Interviewer: The target is the FAD assembly factor SdhE from Pseudomonadota: MSQVEHVLWPRNVVRWRSRRGILELDLILMPFFDAYYHHLTPDQRHLHQWLLSQADADLQKWIFRKDRDPDLDPLHLSWIDFVSESVPSPII

The starting antibody Fv, numbered sequentially along each chain: VH: QVQLVQSGGGLVQPGGSLRVSCAASGFTFSDHHMDWVRQAPGKGFEWVGRSESKLDDYTTEYAASVRGRFTISRHTSEDLLYLELNTVKTEDTAVYFCARQEQLQVEEFGPAPALDIWGQGTMVTVSS VL: DIQMTQSPSSVSASVGDRVIITCRASQGVTRFLAWYQQKPGRAPRLLIYDISTLHSGVPSRFSGRGSGTEFTLTINSLQPEDFATYYCQQLYSPPVTFGGGTKVEIK

The predicted pose of the binder on its target:
């Protein structure tokens, strides 16, 4: 087990890492944080920390281009789908 | 059995203070967000605020209409939720309900929050 | 703030009737939509959460549907105990907001 599985970031760190400074990502990750984070179980919060630890290029690829590595952990793949589908799509 | 039993309330003059209490039993109090919701006579509901679960350090949030005047707190060892109403106004006259927010899970990854258990309500009347 | 608008504000109906109550949100609330029943002098009772999932002990004559900003509560065969006021609620974004209510009355 990695140490990351046992240590949740403080809520303000999760909020800070949700703001990527890229409009399309911010329009998903910031509303998701605001609406969902306080409803998540500890296990779901660990999945979200994993997601927020990924590079912006990977997030853009997975969320908007729907281009997912076949080797992604099934739980991580499901979490990407959940997050991307939980917030109304913005019209840009 | 899961229940919320309320106490306190009554008549208070404008500018005054009182406390409403909510006693939880039959569930793990620290695992749940707890909400206060009020209903003015003959009216619908207005959310007052929330005490978040222990996972969120019991952080509180308030509706704009009461922020700075009302305080939500917990007595965690006694499973008590409090609403302290300060500097009350006549428009604060209402039945005050505490409610448990259950984090119902639909499918493996889907929270579905709802107010699944409500206290019986406590009347607060603000009158000269 | 997300505004929740219910219609109708009241309905007169007979036992056995089908009653449909509509709730509209001023913006998307995803699946964070619940329905409550309240009888006079009583606390509300949770009926439906996650748009369409019946809470424990709620009769199957109640159903919910909808998505995005438009939601309905249906009572398929009204019973005497169903005369009450019904409220929709969003828990998507604080402040938590409720619809104005729909009073179901005996015709």
């Amino acid at each position: 087990m990695s140490q990351v599985e046992h240590v949740l970031w403080p809520r303000n760190v999760v909020r800070w890492r949700s703001r990527r400074g890229i409009l399309e990502l911010d329009l998903i990750l910031m509303p998701f944080f605001d609406a969902y984070y306080h409803h998540l179980t500890p296990d779901q919060r660990h999945l979200h920390q994993w997601l927020l630890s990924q590079a912006d290029a990977d997030l853009q690829k997975w969320i908007f281009r729907k281009d997912r590595d076949p080797d992604l952990d099934p739980l991580h793949l499901s979490w990407i789908d959940f997050v991307s589908e939980s917030v109304p799509s913005p019209i840009i | 059995q899961v229940q919320l039993v309320q106490s306190g309330g009554g008549l208070v003059q404008p500018g005054g203070s009182l406390r409403v209490s909510c006693a939880a039993s039959g569930f793990t109090f620290s695992d749940h967000h707890m909400d206060w919701v009020r209903q003015a006579p003959g009216k619908g509901f207005e959310w007052v605020g929330r005490s978040e679960s222990k996972l969120d350090d019991y952080t509180t949030e308030y509706a704009a209409s009461v922020r700075g005047r009302f305080t939500i707190s917990r007595h965690t060892s006694e499973d008590l939720l409090y609403l302290e109403l300060n500097t009350v106004k006549t428009e604060d006259t209402a039945v005050y309900f505490c409610a448990r927010q259950e984090q119902l899970q639909v499918e493996e990854f889907g929270p579905a929050p709802a107010l699944d258990i409500w206290g019986q309500g406590t009347m607060v009347t603000v009158s000269s | 703030d997300i505004q929740m608008t219910q219609s109708p504000s009241s309905v007169s109906a007979s036992v056995g009737d089908r009653v449909i109550i509509t709730c509209r949100a001023s913006q998307g609330v995803t699946r964070f939509l619940a329905w409550y029943q309240q009888k006079p002098g009583r606390a509300p009772r949770l009926l439906i959460y996650d748009i369409s999932t019946l809470h424990s002990g709620v009769p199957s004559r109640f159903s919910g549907r909808g998505s995005g900003t438009e939601f309905t509560l249906t009572i398929n065969s009204l019973q005497p105990e169903d005369f009450a006021t019904y409220y929709c609620q969003q828990l998507y974004s604080p402040p938590v907001t409720f619809g104005g209510g729909t009073k179901v009355e005996i015709k």

Designer: All structures and binding effects here are computed, not measured.

Interviewer: Heavy-chain Leu55, in CDR-H2, rests against target Pro42 and Arg45. Would serine in place of Leu55 make the binder better?

Designer: Probably not; it looks far worse, with no reliable bound structure. Serine is likely too small and polar to cover the proline ring and the arginine's hydrocarbon stem.

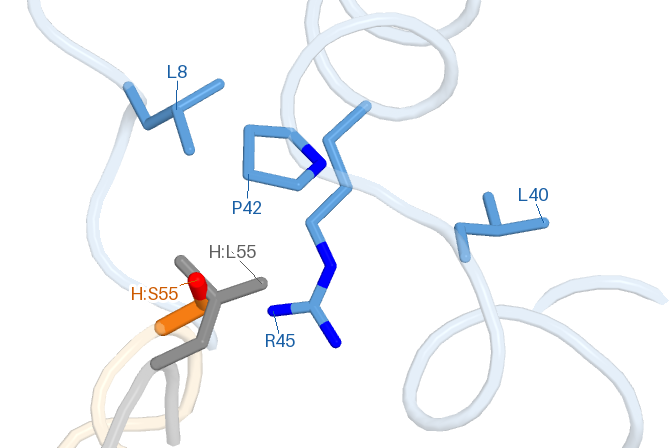
Heavy-chain serine in place of Leu55 near target Pro42 and Arg45, with the old side chain gray, the new one orange and target residues blue. The close-ups each come from a single predicted structure, whose polar contacts are dashed; the description keeps to bonds found in a majority of the models.

Interviewer: Heavy-chain His33 touches target His38 and hydrogen-bonds to its backbone, while light-chain Phe32 meets target Tyr36 and His39. How would binding shift with threonine in place of His33 and serine in place of Phe32?

Designer: It would likely weaken sharply, and the placement becomes uncertain. Both CDR1 loops lose a ring, so either could be responsible.

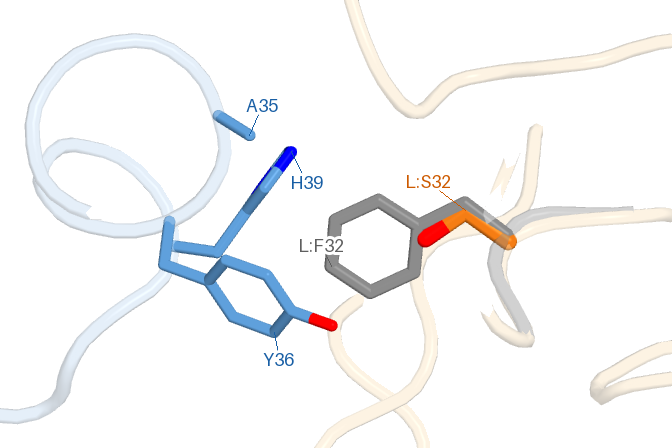
Light-chain serine in place of Phe32, overlaid on the earlier pose near target Tyr36 and His39.

Interviewer: Heavy-chain Asp56 forms a salt bridge with target Arg45, and light-chain Tyr92, in CDR-L3, contacts target Ala35 and Tyr36. Does affinity improve with serine in place of Asp56 and glycine in place of Tyr92?

Designer: No, predicted affinity drops steeply, and no dependable complex emerges. Losing the charge, the aromatic surface or both could explain it.

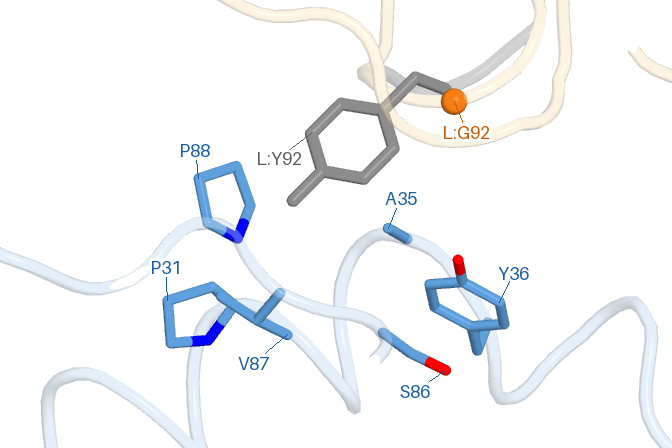
Light-chain glycine in place of Tyr92, overlaid on the earlier pose near target Ala35 and Tyr36.

Interviewer: Take tyrosine in place of that heavy-chain Asp56, with threonine in place of heavy-chain Glu108, which has no steady target contact. In which direction is binding pushed?

Designer: Far downward, in the prediction, with no settled binding position. Tyrosine cannot keep the salt bridge and may crowd the site, though the threonine could also matter.

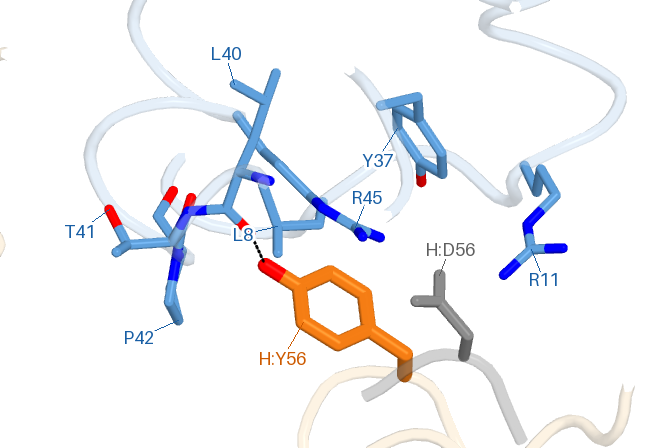
Heavy-chain tyrosine in place of Asp56 near target Arg11, Tyr37 and Arg45.

Interviewer: In CDR-H3, heavy-chain Gln101 hydrogen-bonds to target His39, and Pro111 lies against target His39 and Phe82. Is binding gained or reduced with serine in place of Gln101 and glutamine in place of Pro111?

Designer: Predicted binding is reduced, and the arrangement is unclear. Serine may fall short of the histidine, or the loop may miss proline's rigidity.

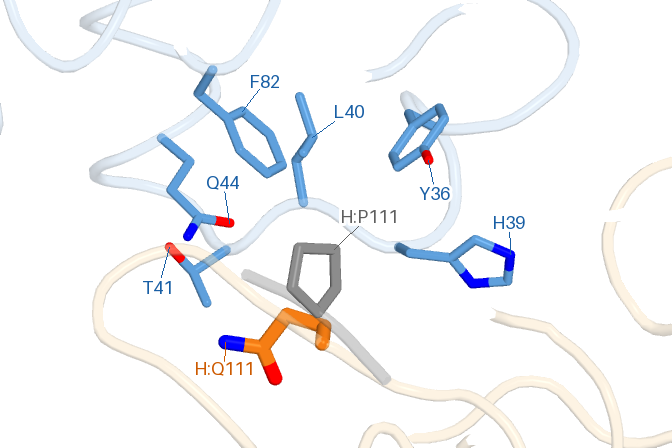
Heavy-chain glutamine in place of Pro111 near target His39 and Phe82.

Interviewer: Heavy-chain Glu52 makes a salt bridge with target Arg11, and heavy-chain Gln103 leans on target His39. Would tryptophan in place of Glu52 and serine in place of Gln103 make a better binder?

Designer: Probably, yes, and this mutant becomes the reference. Trp52 and heavy-chain Asp56 now touch target His38, while Ser103 hydrogen-bonds to His39. A closer fit around the histidines seems to outweigh the lost salt bridge, though neither mutation can take sole credit.

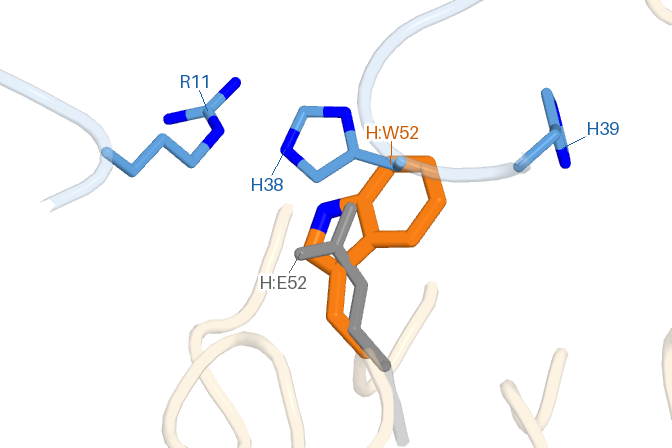
Heavy-chain tryptophan in place of Glu52 near target Arg11, His38 and His39.

Interviewer: Light-chain Phe32 meets target Tyr36 and His39, and light-chain Tyr92 now contacts target Ala35 and Pro88. How would binding shift with aspartate in place of Phe32 and phenylalanine in place of Tyr92?

Designer: It would likely weaken greatly, with no trustworthy placement. I suspect the charge introduced against target rings, but the missing tyrosine hydroxyl may contribute.

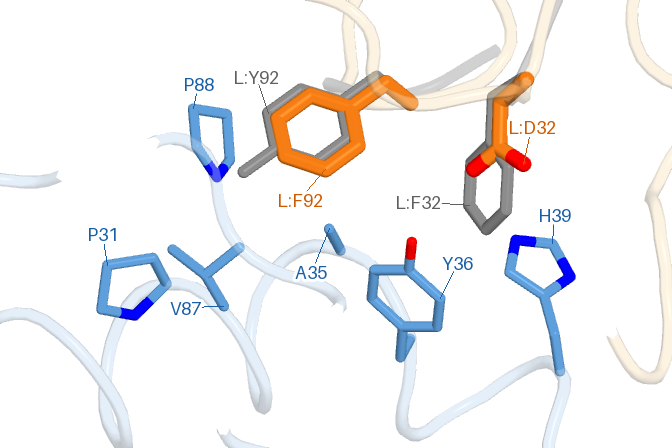
Light-chain aspartate in place of Phe32 and phenylalanine in place of Tyr92, overlaid on the earlier pose near target Ala35, Tyr36, His39 and Pro88.

Interviewer: Heavy-chain Gly110, in CDR-H3, only grazes target Phe82. Can you tell me whether tryptophan in place of Gly110 improves affinity?

Designer: Yes, predicted affinity improves, making this the reference. The large ring spreads across target Tyr36, Phe82, Glu85 and Ser86, apparently covering surface that glycine leaves bare. Heavy-chain Gln105 loses its hydrogen bond to target Gln44 in this model.

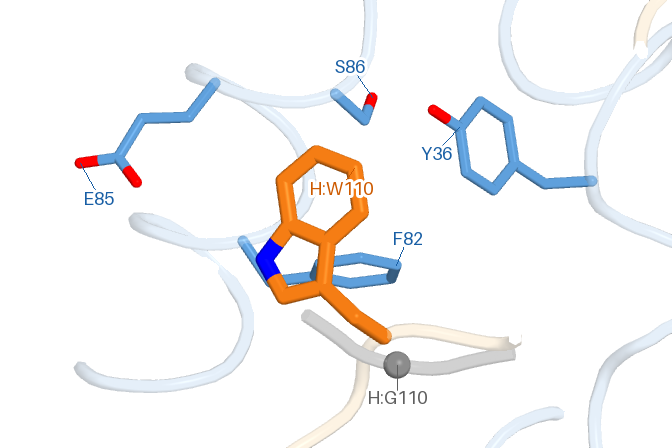
Heavy-chain tryptophan in place of Gly110 near target Tyr36, Phe82, Glu85 and Ser86.

Interviewer: Heavy-chain Gln101 now just brushes target His39, and light-chain His55, in CDR-L2, makes no lasting contact. Which way do glutamate in place of Gln101 and glutamine in place of His55 push binding?

Designer: Upward, as modelled, so both join the reference. Glu101 still just brushes His39 and Gln55 stays clear of the target, so the contacts don't explain the gain.

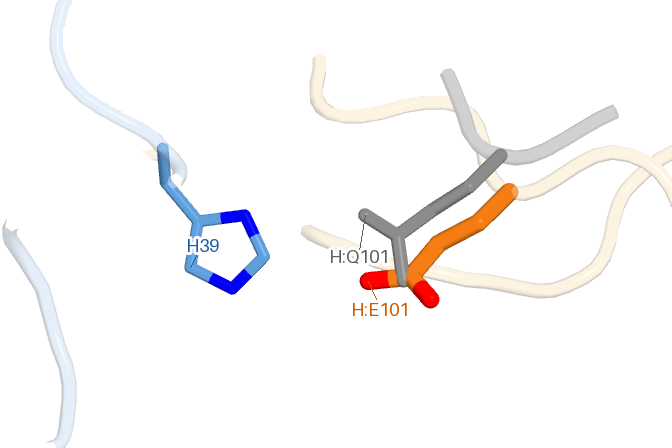
Heavy-chain glutamate in place of Gln101 near target His39.

Interviewer: Heavy-chain Phe109, in CDR-H3, nestles among target Gln44, Leu47, Leu75, Ser78, Trp79 and Phe82, its backbone hydrogen-bonded to Gln44. Is binding gained or reduced with tyrosine in place of Phe109?

Designer: Greatly reduced, by prediction, with no convincing bound structure. This largely hydrophobic pocket probably lacks room or a partner for the added hydroxyl.

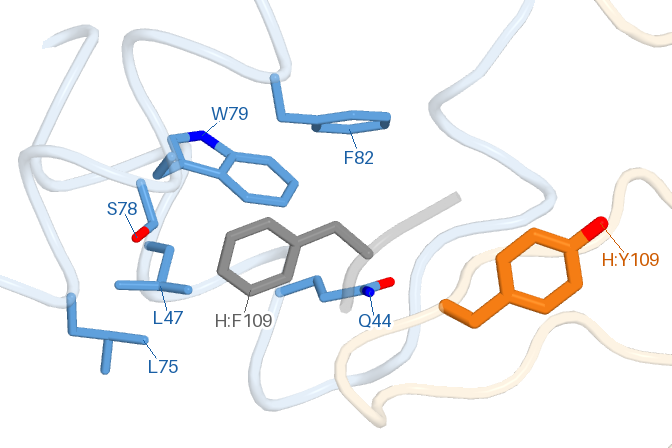
Heavy-chain tyrosine in place of Phe109, overlaid on the earlier pose near target Leu47, Leu75, Trp79 and Phe82.

Interviewer: Heavy-chain Asp56 touches target His38 and keeps its salt bridge to Arg45. Would asparagine in place of Asp56 make the binder better?

Designer: Probably not; it looks about unchanged, so the reference stays. Asparagine still touches His38 and hydrogen-bonds to its backbone and to Arg45. Heavy-chain Trp52 and Leu55 also pick up target His39 and Thr41, respectively. These contacts seem to compensate for the charge.

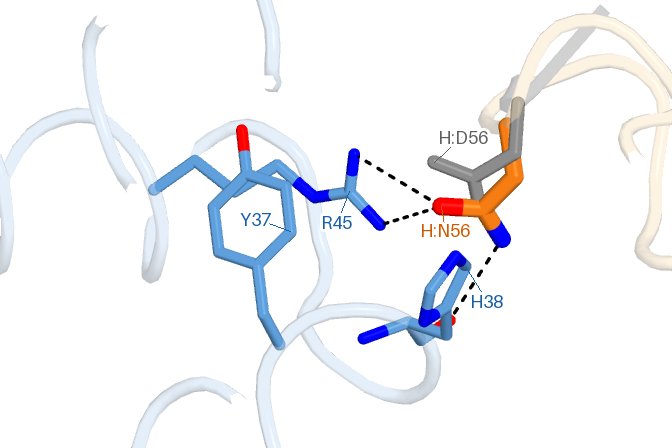
Heavy-chain asparagine in place of Asp56 near target His38 and Arg45.

Interviewer: How would binding shift with tyrosine in place of heavy-chain Phe109, in that pocket, plus isoleucine in place of light-chain Tyr92, beside target Ala35 and Pro88?

Designer: It would likely weaken sharply, leaving the placement in doubt. Tyr109 does that alone, so we learn little about the isoleucine.

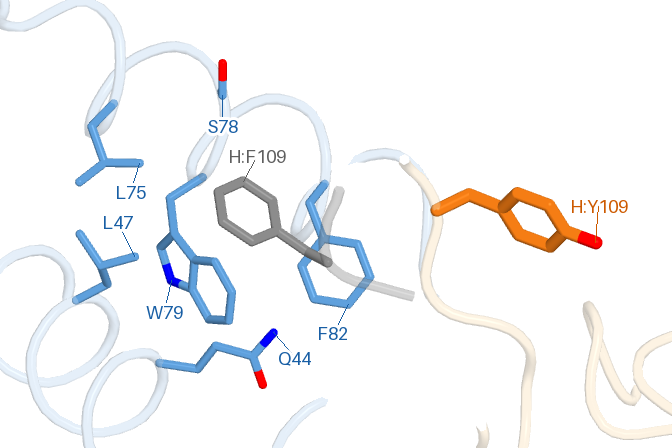
Heavy-chain tyrosine in place of Phe109, overlaid on the earlier pose near target Gln44, Ser78 and Trp79.

Interviewer: Does isoleucine in place of light-chain Tyr92 improve affinity by itself?

Designer: No, predicted affinity drops. Isoleucine keeps target Ala35 but loses Pro88, probably because it lacks the reach and flat face of a ring.

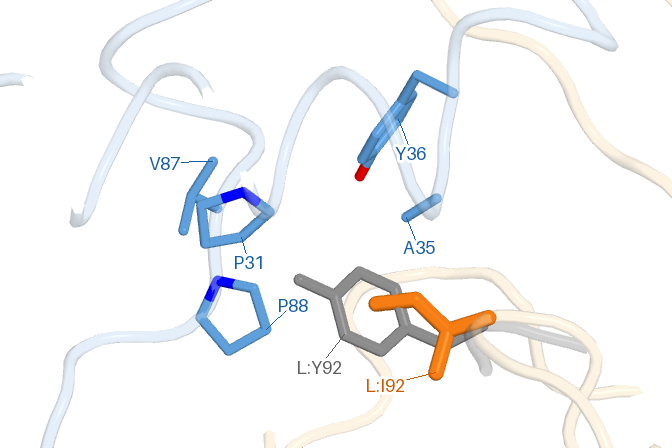
Light-chain isoleucine in place of Tyr92 near target Ala35 and Pro88.

Interviewer: Back in the pocket around heavy-chain Phe109, in which direction does methionine in place of Phe109 push binding?

Designer: Downward, according to the prediction. Methionine keeps the backbone bond to target Gln44 and touches Ser78, Trp79 and Phe82, but misses Leu47 and Leu75. It seems to suit the pocket's chemistry without filling it.

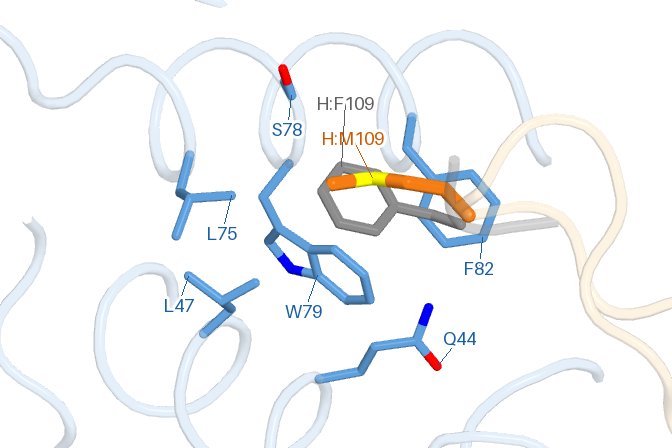
Heavy-chain methionine in place of Phe109 near target Leu47, Leu75, Trp79 and Phe82.

Interviewer: Heavy-chain Asp56 engages target His38 and Arg45, while heavy-chain Glu108 skims target Leu75 and Ser78. Is binding gained or reduced with glutamine in place of Asp56 and arginine in place of Glu108?

Designer: Predicted binding is reduced. Arg108 hydrogen-bonds to Ser78, but Gln56 keeps only His38. Glutamine may be too long to align with Arg45, although the charge reversal at 108 could also cost something.

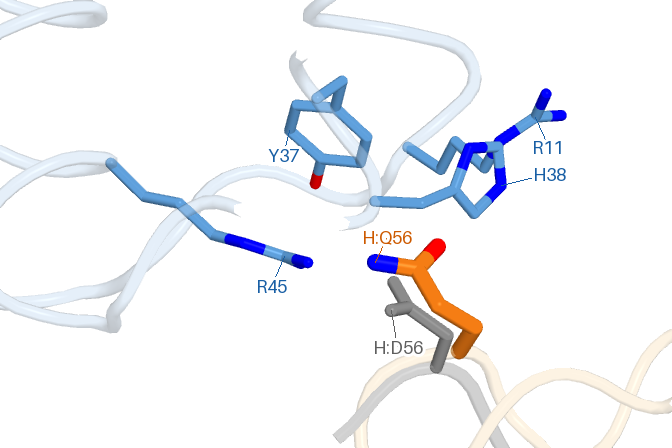
Heavy-chain glutamine in place of Asp56 near target His38 and Arg45.

Interviewer: Which design comes out best overall?

Designer: The one with heavy-chain Trp52, Glu101, Ser103 and Trp110 and light-chain Gln55. It is predicted to bind far better than the start, with a confidently modelled interface that again includes the bond from heavy-chain Gln105 to target Gln44.

Its sequence: VH: QVQLVQSGGGLVQPGGSLRVSCAASGFTFSDHHMDWVRQAPGKGFEWVGRSWSKLDDYTTEYAASVRGRFTISRHTSEDLLYLELNTVKTEDTAVYFCAREESLQVEEFWPAPALDIWGQGTMVTVSS VL: DIQMTQSPSSVSASVGDRVIITCRASQGVTRFLAWYQQKPGRAPRLLIYDISTLQSGVPSRFSGRGSGTEFTLTINSLQPEDFATYYCQQLYSPPVTFGGGTKVEIK

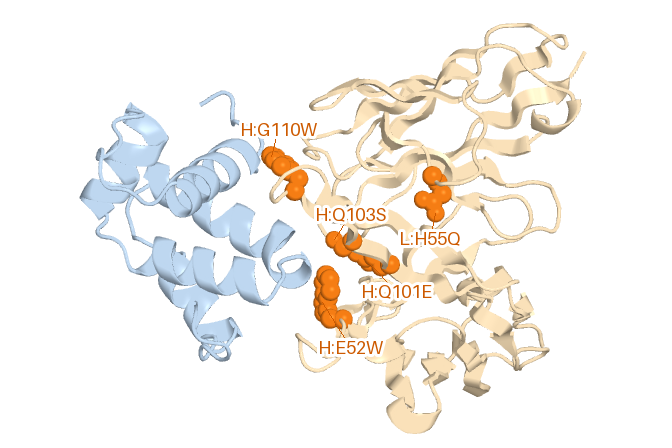
The final complex, with the target pale blue, the binder pale orange and side chains that differ from the start as orange spheres.

Interviewer: What does this target want from a binder?

Designer: The predictions favor hydrophobic rings supported by short polar side chains. On the heavy chain, that means phenylalanine at 109 for the pocket by target Leu47, Leu75 and Trp79, and tryptophan at 110 over target Tyr36 and Phe82. Leucine at 55 covers target Pro42, and aspartate or asparagine at 56 engages target Arg45. Heavy-chain Trp52 and Ser103 are favored as a pair around target His38 and His39.

On the light chain, Tyr92 is preferred for spanning target Ala35 and Pro88. Light-chain Phe32 and heavy-chain His33 and Pro111 look worth keeping, though each changes only alongside another mutation.

The predictions argue against adding a hydroxyl or removing the ring at heavy-chain 109, putting a small polar residue at heavy-chain 55, or trading light-chain Tyr92 for a branched aliphatic side chain.